Client: The target is a DUF5615 domain-containing protein from a Vulcanimicrobiota bacterium: MRLLIDENCAQAELLSRLRAAGHDVETVVAAIGSGARDEDVVSYAVAQRRAIVTKDAADFTELLFGRDDHAGLLLIHEGVHEPRMTAADLARAIENLSAIYPSVDAYVVSLNAFVW

My starting nanobody is: QVQLVESGGGLVQAGGSLRLSCAASGLTSRYNDMGWFRQAPGKEREFVAAISYEGRTAYADSVKGRFTISRDNSKNTQYLQMNSLKPEDTAVYYCAALEGRSKYVIIWEVYWGQGTQVTVSS

How does it sit?

Consultant: Every structure and binding effect here is a model's prediction, untested by experiment. Numbering is sequential along each chain, with no antibody scheme. The binder's CDR3 runs along a target strand, with Ile107 hydrogen-bonding backbone to backbone with target Val108 and Ser110. Binder Phe37, Phe47 and Trp112, in the framework, cover target Ala99, Ile100 and Trp116, while binder Asp33 hydrogen-bonds to target Tyr101. This design is our first reference.

Client: Binder Val105, in CDR3, touches target Tyr107. Tell me whether p.Val105Lys affects binding.

Consultant: It doesn't appear to. Lysine also reaches target Ala106, and its backbone bonds to target Val108, but binder Tyr104 leaves target Gly66. These shifts may offset each other.

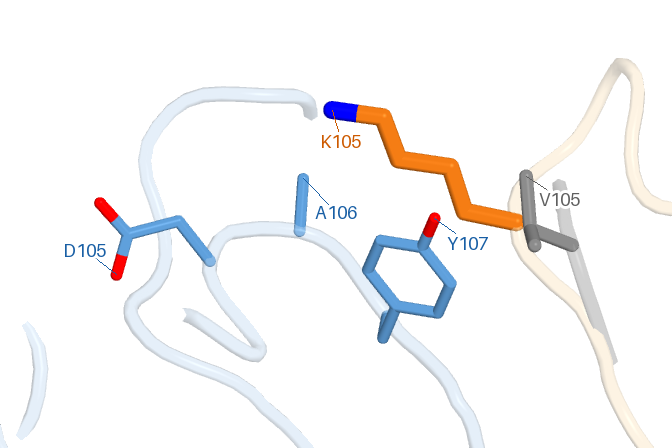
Binder p.Val105Lys beside target Asp105, Ala106 and Tyr107, with the old side chain gray, the new one orange and target residues blue. Throughout, dashed lines are the polar contacts of just the one model drawn; the text goes by what most predictions agree on, which may be fewer bonds.

Client: In CDR2, binder Arg56 hydrogen-bonds to target Tyr107 and Ala58 touches target Pro102; CDR3's Val110 touches target Ala113. Can I order p.Arg56Thr, p.Ala58Ser and p.Val110Ala together without losing binding?

Consultant: Yes, predicted binding holds steady. Thr56 makes no lasting contact, Ser58 adds a hydrogen bond to target Ile100's backbone, and Ala110 still meets target Ala113. One bond may compensate for the other.

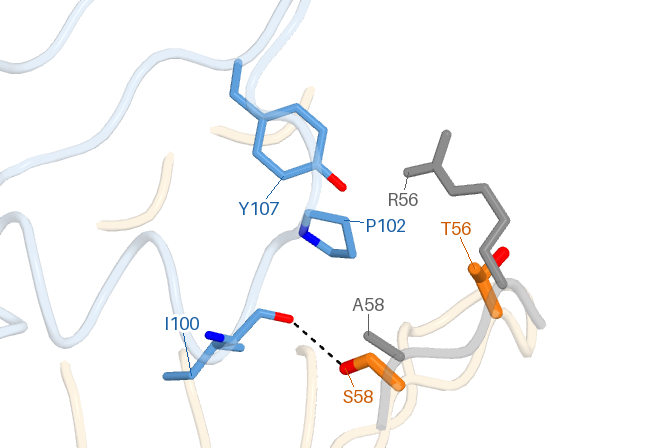
Binder p.Ala58Ser and p.Arg56Thr near target Ile100, Pro102 and Tyr107.

Client: Binder Ala58 still rests against target Pro102. Rate p.Ala58Asn as positive, negative or null for affinity.

Consultant: Strongly positive, the model predicts, so this becomes the reference. Asparagine keeps that contact and hydrogen-bonds to the backbone of target Ala99 and Ile100. Its amide probably satisfies exposed backbone groups at a helix end, which alanine's methyl cannot. Binder Asp33 also gains a bond to target Tyr107, and binder Val105 a backbone bond to target Val108.

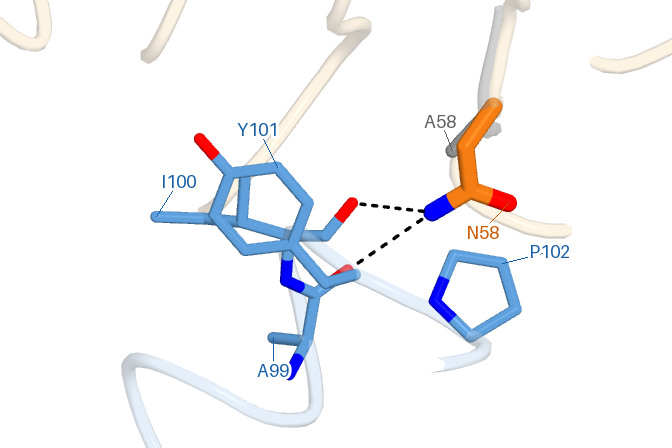
Binder p.Ala58Asn beside target Ala99, Ile100, Tyr101 and Pro102.

Client: Binder Asn58 makes those bonds. In CDR3, Tyr104 touches target Phe65 and Gly66, and Trp108 touches target His77 and Ser110. Would p.Asn58Ile with p.Tyr104Pro and p.Trp108His be considered affinity-maturing?

Consultant: No, predicted affinity erodes sharply. The model cannot place this binder reliably, so new contacts are unknown. Isoleucine's side chain cannot hydrogen-bond, proline constrains the loop and histidine offers less surface than tryptophan; any could contribute.

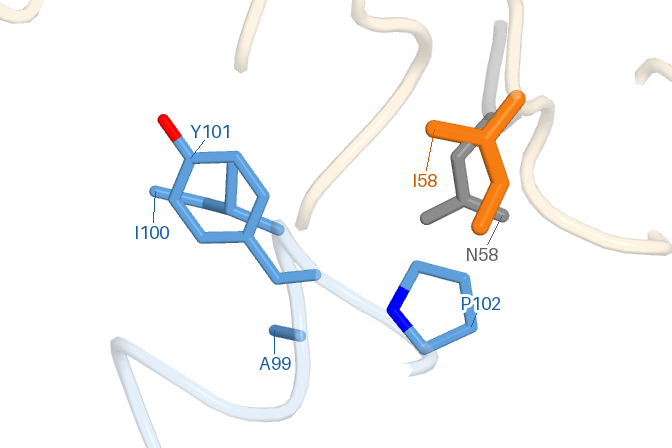
Binder p.Asn58Ile near target Ala99, Ile100, Tyr101 and Pro102.

Client: Binder Val105 now touches target Tyr107 and pairs with target Val108's backbone. Tell me whether p.Val105Arg affects binding.

Consultant: It seems to: predicted binding improves, and this becomes the reference. Arginine keeps both interactions and adds target Ala106, while binder Tyr104 loses target Phe65. Longer reach may help, but lysine made the same contacts without benefit, so the explanation is incomplete.

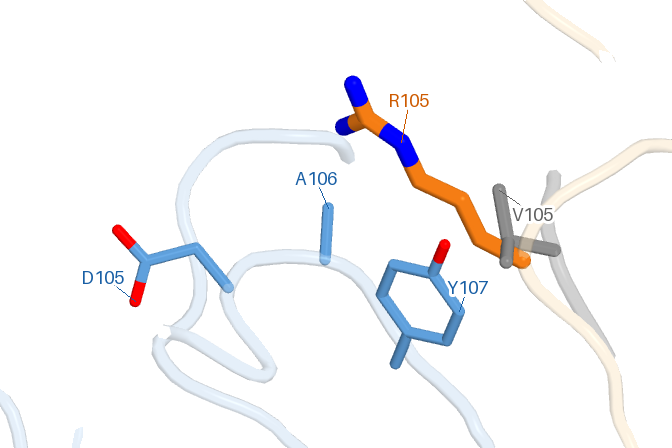
Binder p.Val105Arg beside target Asp105, Ala106 and Tyr107.

Client: Binder Ser52, in CDR2, grazes target Tyr107, and CDR3's Lys103 has no lasting contact. Can I order p.Ser52Thr with p.Lys103Gly without losing binding?

Consultant: Yes, binding is expected to improve, and both carry into the reference. Thr52 brushes target Tyr101 and Tyr107, Gly103 stays clear, and binder Trp108 gains target Val108. Threonine's methyl may fill space, or glycine may ease the loop's turn; the trial cannot separate them.

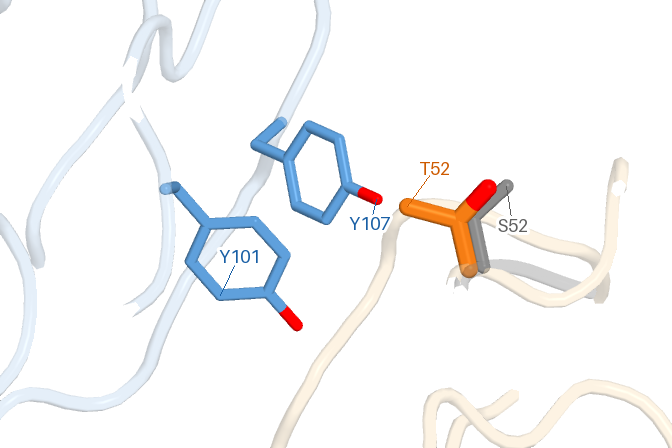
Binder p.Ser52Thr near target Tyr101 and Tyr107.

Client: Binder Thr52 skims those tyrosines, Asn58 bonds to target Ala99 and Ile100, and Arg105 lies against target Ala106 and Tyr107. Rate p.Thr52Phe, p.Asn58Arg and p.Arg105Lys together for affinity.

Consultant: Strongly negative, most likely. Phe52 presses against target Ile100 and Tyr101, Arg58 loses the bond to target Ile100, and Lys105 retains arginine's contacts. Binder Asp33 also loses its bond to target Tyr107. Bulkier CDR2 residues plausibly disturb this polar network.

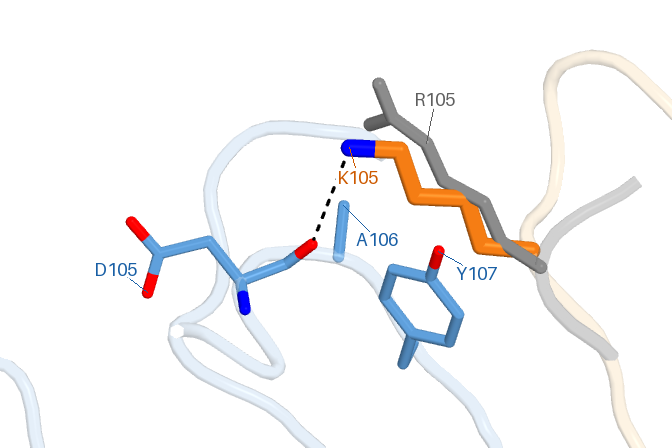
Binder p.Arg105Lys beside target Asp105, Ala106 and Tyr107.

Client: In the reference, binder Val110 touches target Ala113, Phe114 and Trp116. Would p.Val110Ile be considered affinity-maturing?

Consultant: No, computed affinity stays flat, so the reference stands. Isoleucine meets the same residues, suggesting this hydrophobic patch accommodates an extra carbon without rewarding it.

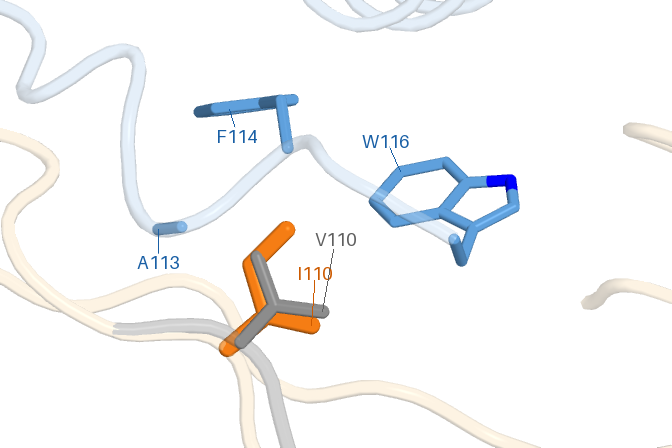
Binder p.Val110Ile against target Ala113, Phe114 and Trp116.

Client: Binder Val110 covers that patch, and Arg105 contacts target Ala106, Tyr107 and the Val108 backbone. Tell me whether p.Arg105Lys with p.Val110Ile affects binding.

Consultant: It doesn't appear to in the predictions. Both positions keep their partners, probably because each substitution preserves the chemistry: long and basic at one, branched and hydrophobic at the other.

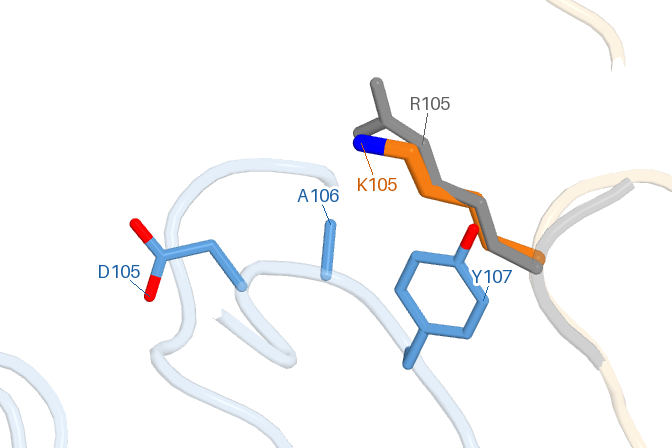
Binder p.Arg105Lys near target Asp105, Ala106 and Tyr107.

Client: Binder Ile107 touches target Tyr107, Val109 and Phe114, while Val110 meets target Ala113, Phe114 and Trp116. Can I order p.Ile107Phe with p.Val110Pro without losing binding?

Consultant: No, binding likely drops steeply. Phe107 keeps the backbone pairing but loses target Val109 and Phe114, and Pro110 retains only target Ala113. Binder Arg105 and Trp108 also shed contacts. Strand pairing seems insufficient without well-fitting hydrophobic side chains, though either substitution could be responsible.

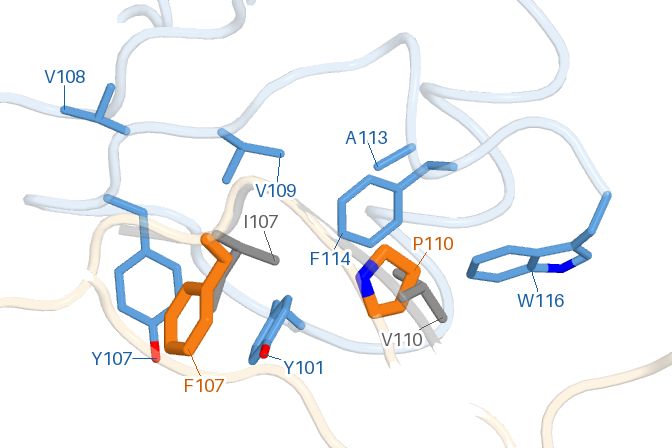
Binder p.Ile107Phe and p.Val110Pro with target Tyr101, Tyr107, Val108, Val109, Ala113, Phe114 and Trp116.

Client: Binder Arg105 sits against target Ala106 and Tyr107, its backbone bonded to target Val108. Rate p.Arg105Lys alone for affinity.

Consultant: Null, most likely. Lysine preserves all of that, so arginine's guanidinium seems dispensable here. This points to the CDR2 substitutions in the earlier trial with Phe52 and Arg58. The contacts don't explain why lysine matches arginine now yet only matched valine at the start.

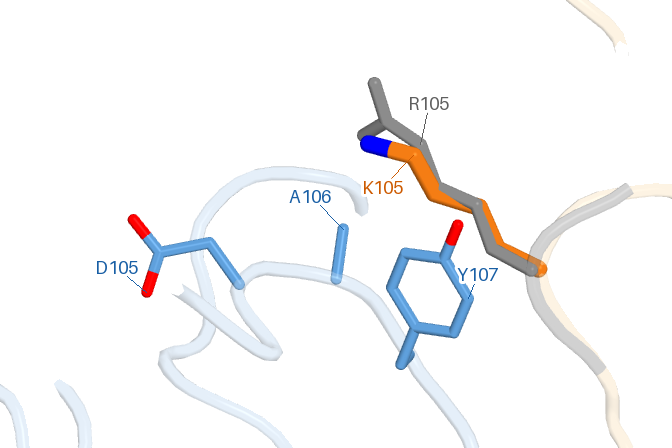
Binder p.Arg105Lys alongside target Asp105, Ala106 and Tyr107.

Client: Binder Leu98, at the base of CDR3, touches target Tyr101 and Phe114. Would p.Leu98Ile be considered affinity-maturing?

Consultant: No, modelled affinity erodes severely. Isoleucine keeps target Tyr101 but trades target Phe114 for Ile100. Binder Asp33 loses its bond to target Tyr107, and binder Asn58 its bond to target Ile100. The isomers are equally large, so branching nearer the backbone probably spoils the fit and shifts neighbouring contacts.

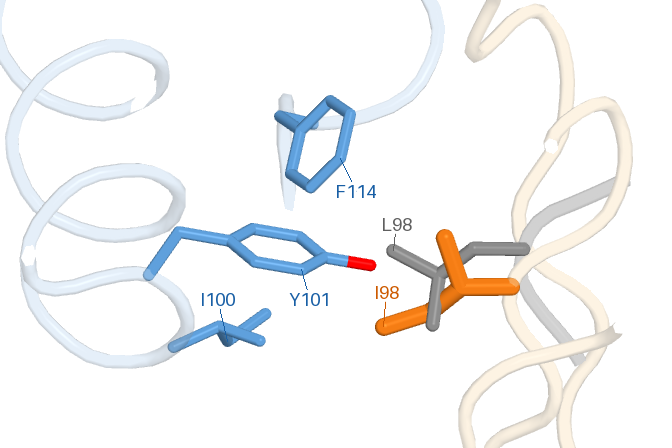
Binder p.Leu98Ile among target Ile100, Tyr101 and Phe114.

Client: Binder Asn58 bonds to target Ala99 and Ile100, Arg105 touches target Ala106 and Tyr107, and Val110 covers target Ala113, Phe114 and Trp116. Tell me whether p.Asn58Tyr with p.Arg105Lys and p.Val110Ser affects binding.

Consultant: It seems to: predicted binding weakens greatly. Tyr58 lies against target Tyr101 and Pro102 without asparagine's bonds. Ser110 hydrogen-bonds to target Ala113's backbone but abandons both aromatic rings. Lys105 keeps its contacts and is neutral alone, so the other two substitutions are the likelier causes.

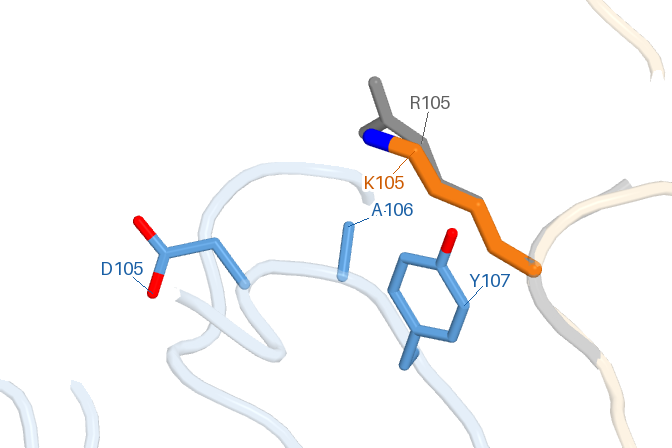
Binder p.Arg105Lys next to target Asp105, Ala106 and Tyr107.

Client: Binder Ile106, in CDR3, touches target Val108. Can I order p.Ile106Pro without losing binding?

Consultant: No, binding likely drops. Proline still meets target Val108, but binder Arg105 loses target Ala106. Proline's ring restricts the backbone, which may distort this strand-like stretch.

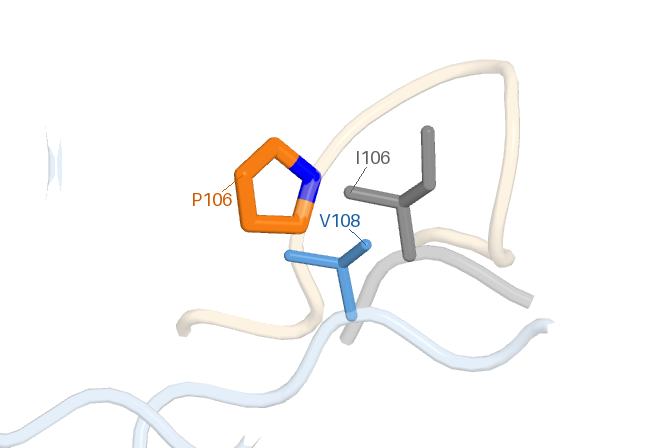
Binder p.Ile106Pro against target Val108.

Client: Binder Arg101 and Ser102, in CDR3, have no lasting target contacts, while Val110 touches target Ala113, Phe114 and Trp116. Rate p.Arg101Ser, p.Ser102Gly and p.Val110Ile together for affinity.

Consultant: Positive, most likely, and all three enter the reference. Ser101 and Gly102 stay clear, Ile110 keeps valine's partners, and binder Glu44 loses a salt bridge with target Arg92. Contacts don't explain the gain. Since p.Val110Ile alone is neutral, the smaller loop residues may help, perhaps by easing the turn.

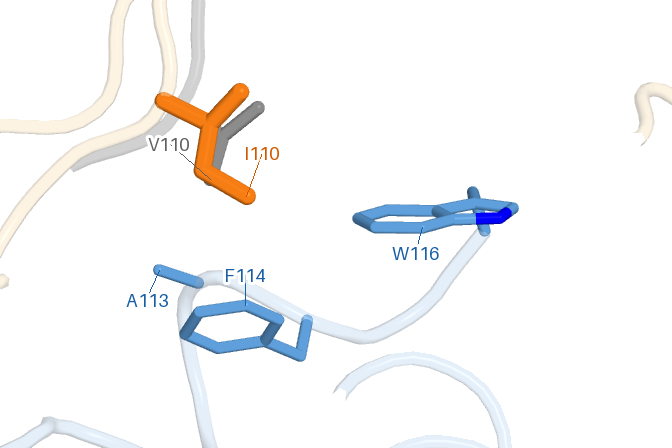
Binder p.Val110Ile beside target Ala113, Phe114 and Trp116.

Client: Binder Asp33, in CDR1, bonds to target Tyr101 and Tyr107. Leu98 touches target Tyr101 and Phe114, and Trp108 spans target Leu75, His77 and Val108 through Ser110. Would p.Asp33Glu with p.Leu98Val and p.Trp108Phe be considered affinity-maturing?

Consultant: No, predicted affinity erodes drastically, and no dependable binding arrangement emerges. Each substitution keeps its chemical class but changes shape: glutamate is longer, valine branches early like isoleucine, and phenylalanine is smaller. Their individual effects cannot be separated.

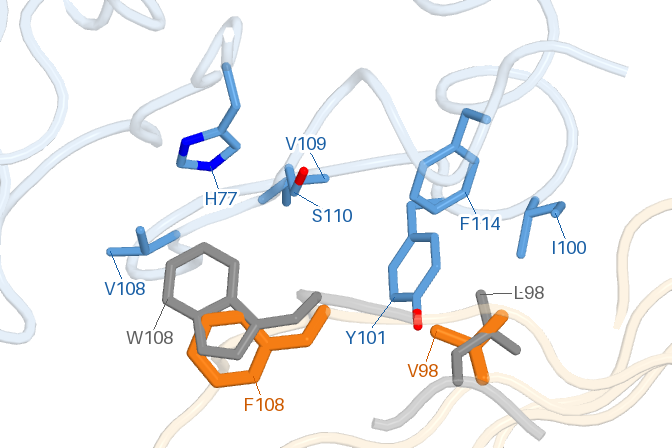
Binder p.Trp108Phe and p.Leu98Val with target His77, Ile100, Tyr101, Val108, Val109, Ser110 and Phe114.

Client: Which design is best overall?

Consultant: The one carrying p.Ser52Thr, p.Ala58Asn, p.Arg101Ser, p.Ser102Gly, p.Lys103Gly, p.Val105Arg and p.Val110Ile. It is predicted to bind far better than the start, with a confidently modelled interface: QVQLVESGGGLVQAGGSLRLSCAASGLTSRYNDMGWFRQAPGKEREFVAAITYEGRTNYADSVKGRFTISRDNSKNTQYLQMNSLKPEDTAVYYCAALEGSGGYRIIWEIYWGQGTQVTVSS

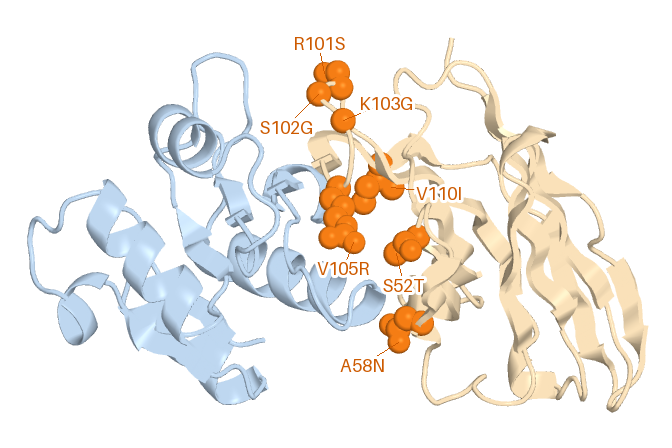
The final complex, with the target pale blue, the binder pale orange and side chains differing from the start as orange spheres.

Client: What does this target want from a binder?

Consultant: The predictions favor a CDR3 that pairs with the target's Val108 to Ser110 strand, backed by closely fitting hydrophobic side chains. On the binder, that means leucine at 98 and isoleucine at 107 against target Phe114, tryptophan at 108 near target His77, and valine or isoleucine at 110. Binder Phe37, Phe47 and Trp112 supply further cover, though no trial varies them.

On the binder's polar side, they favor asparagine at 58 for the target's Ala99 and Ile100 backbone, aspartate at 33 for the target's tyrosines, and arginine or lysine at 105. Small residues at 101 to 103 and threonine at 52 accompany gains, though only in combinations.

They disfavor isoleucine at binder position 98 and proline at 106, each tried alone. With less certainty, they also argue against bulky residues at 52 or 58, phenylalanine at 107, smaller rings at 108, and proline or serine at 110.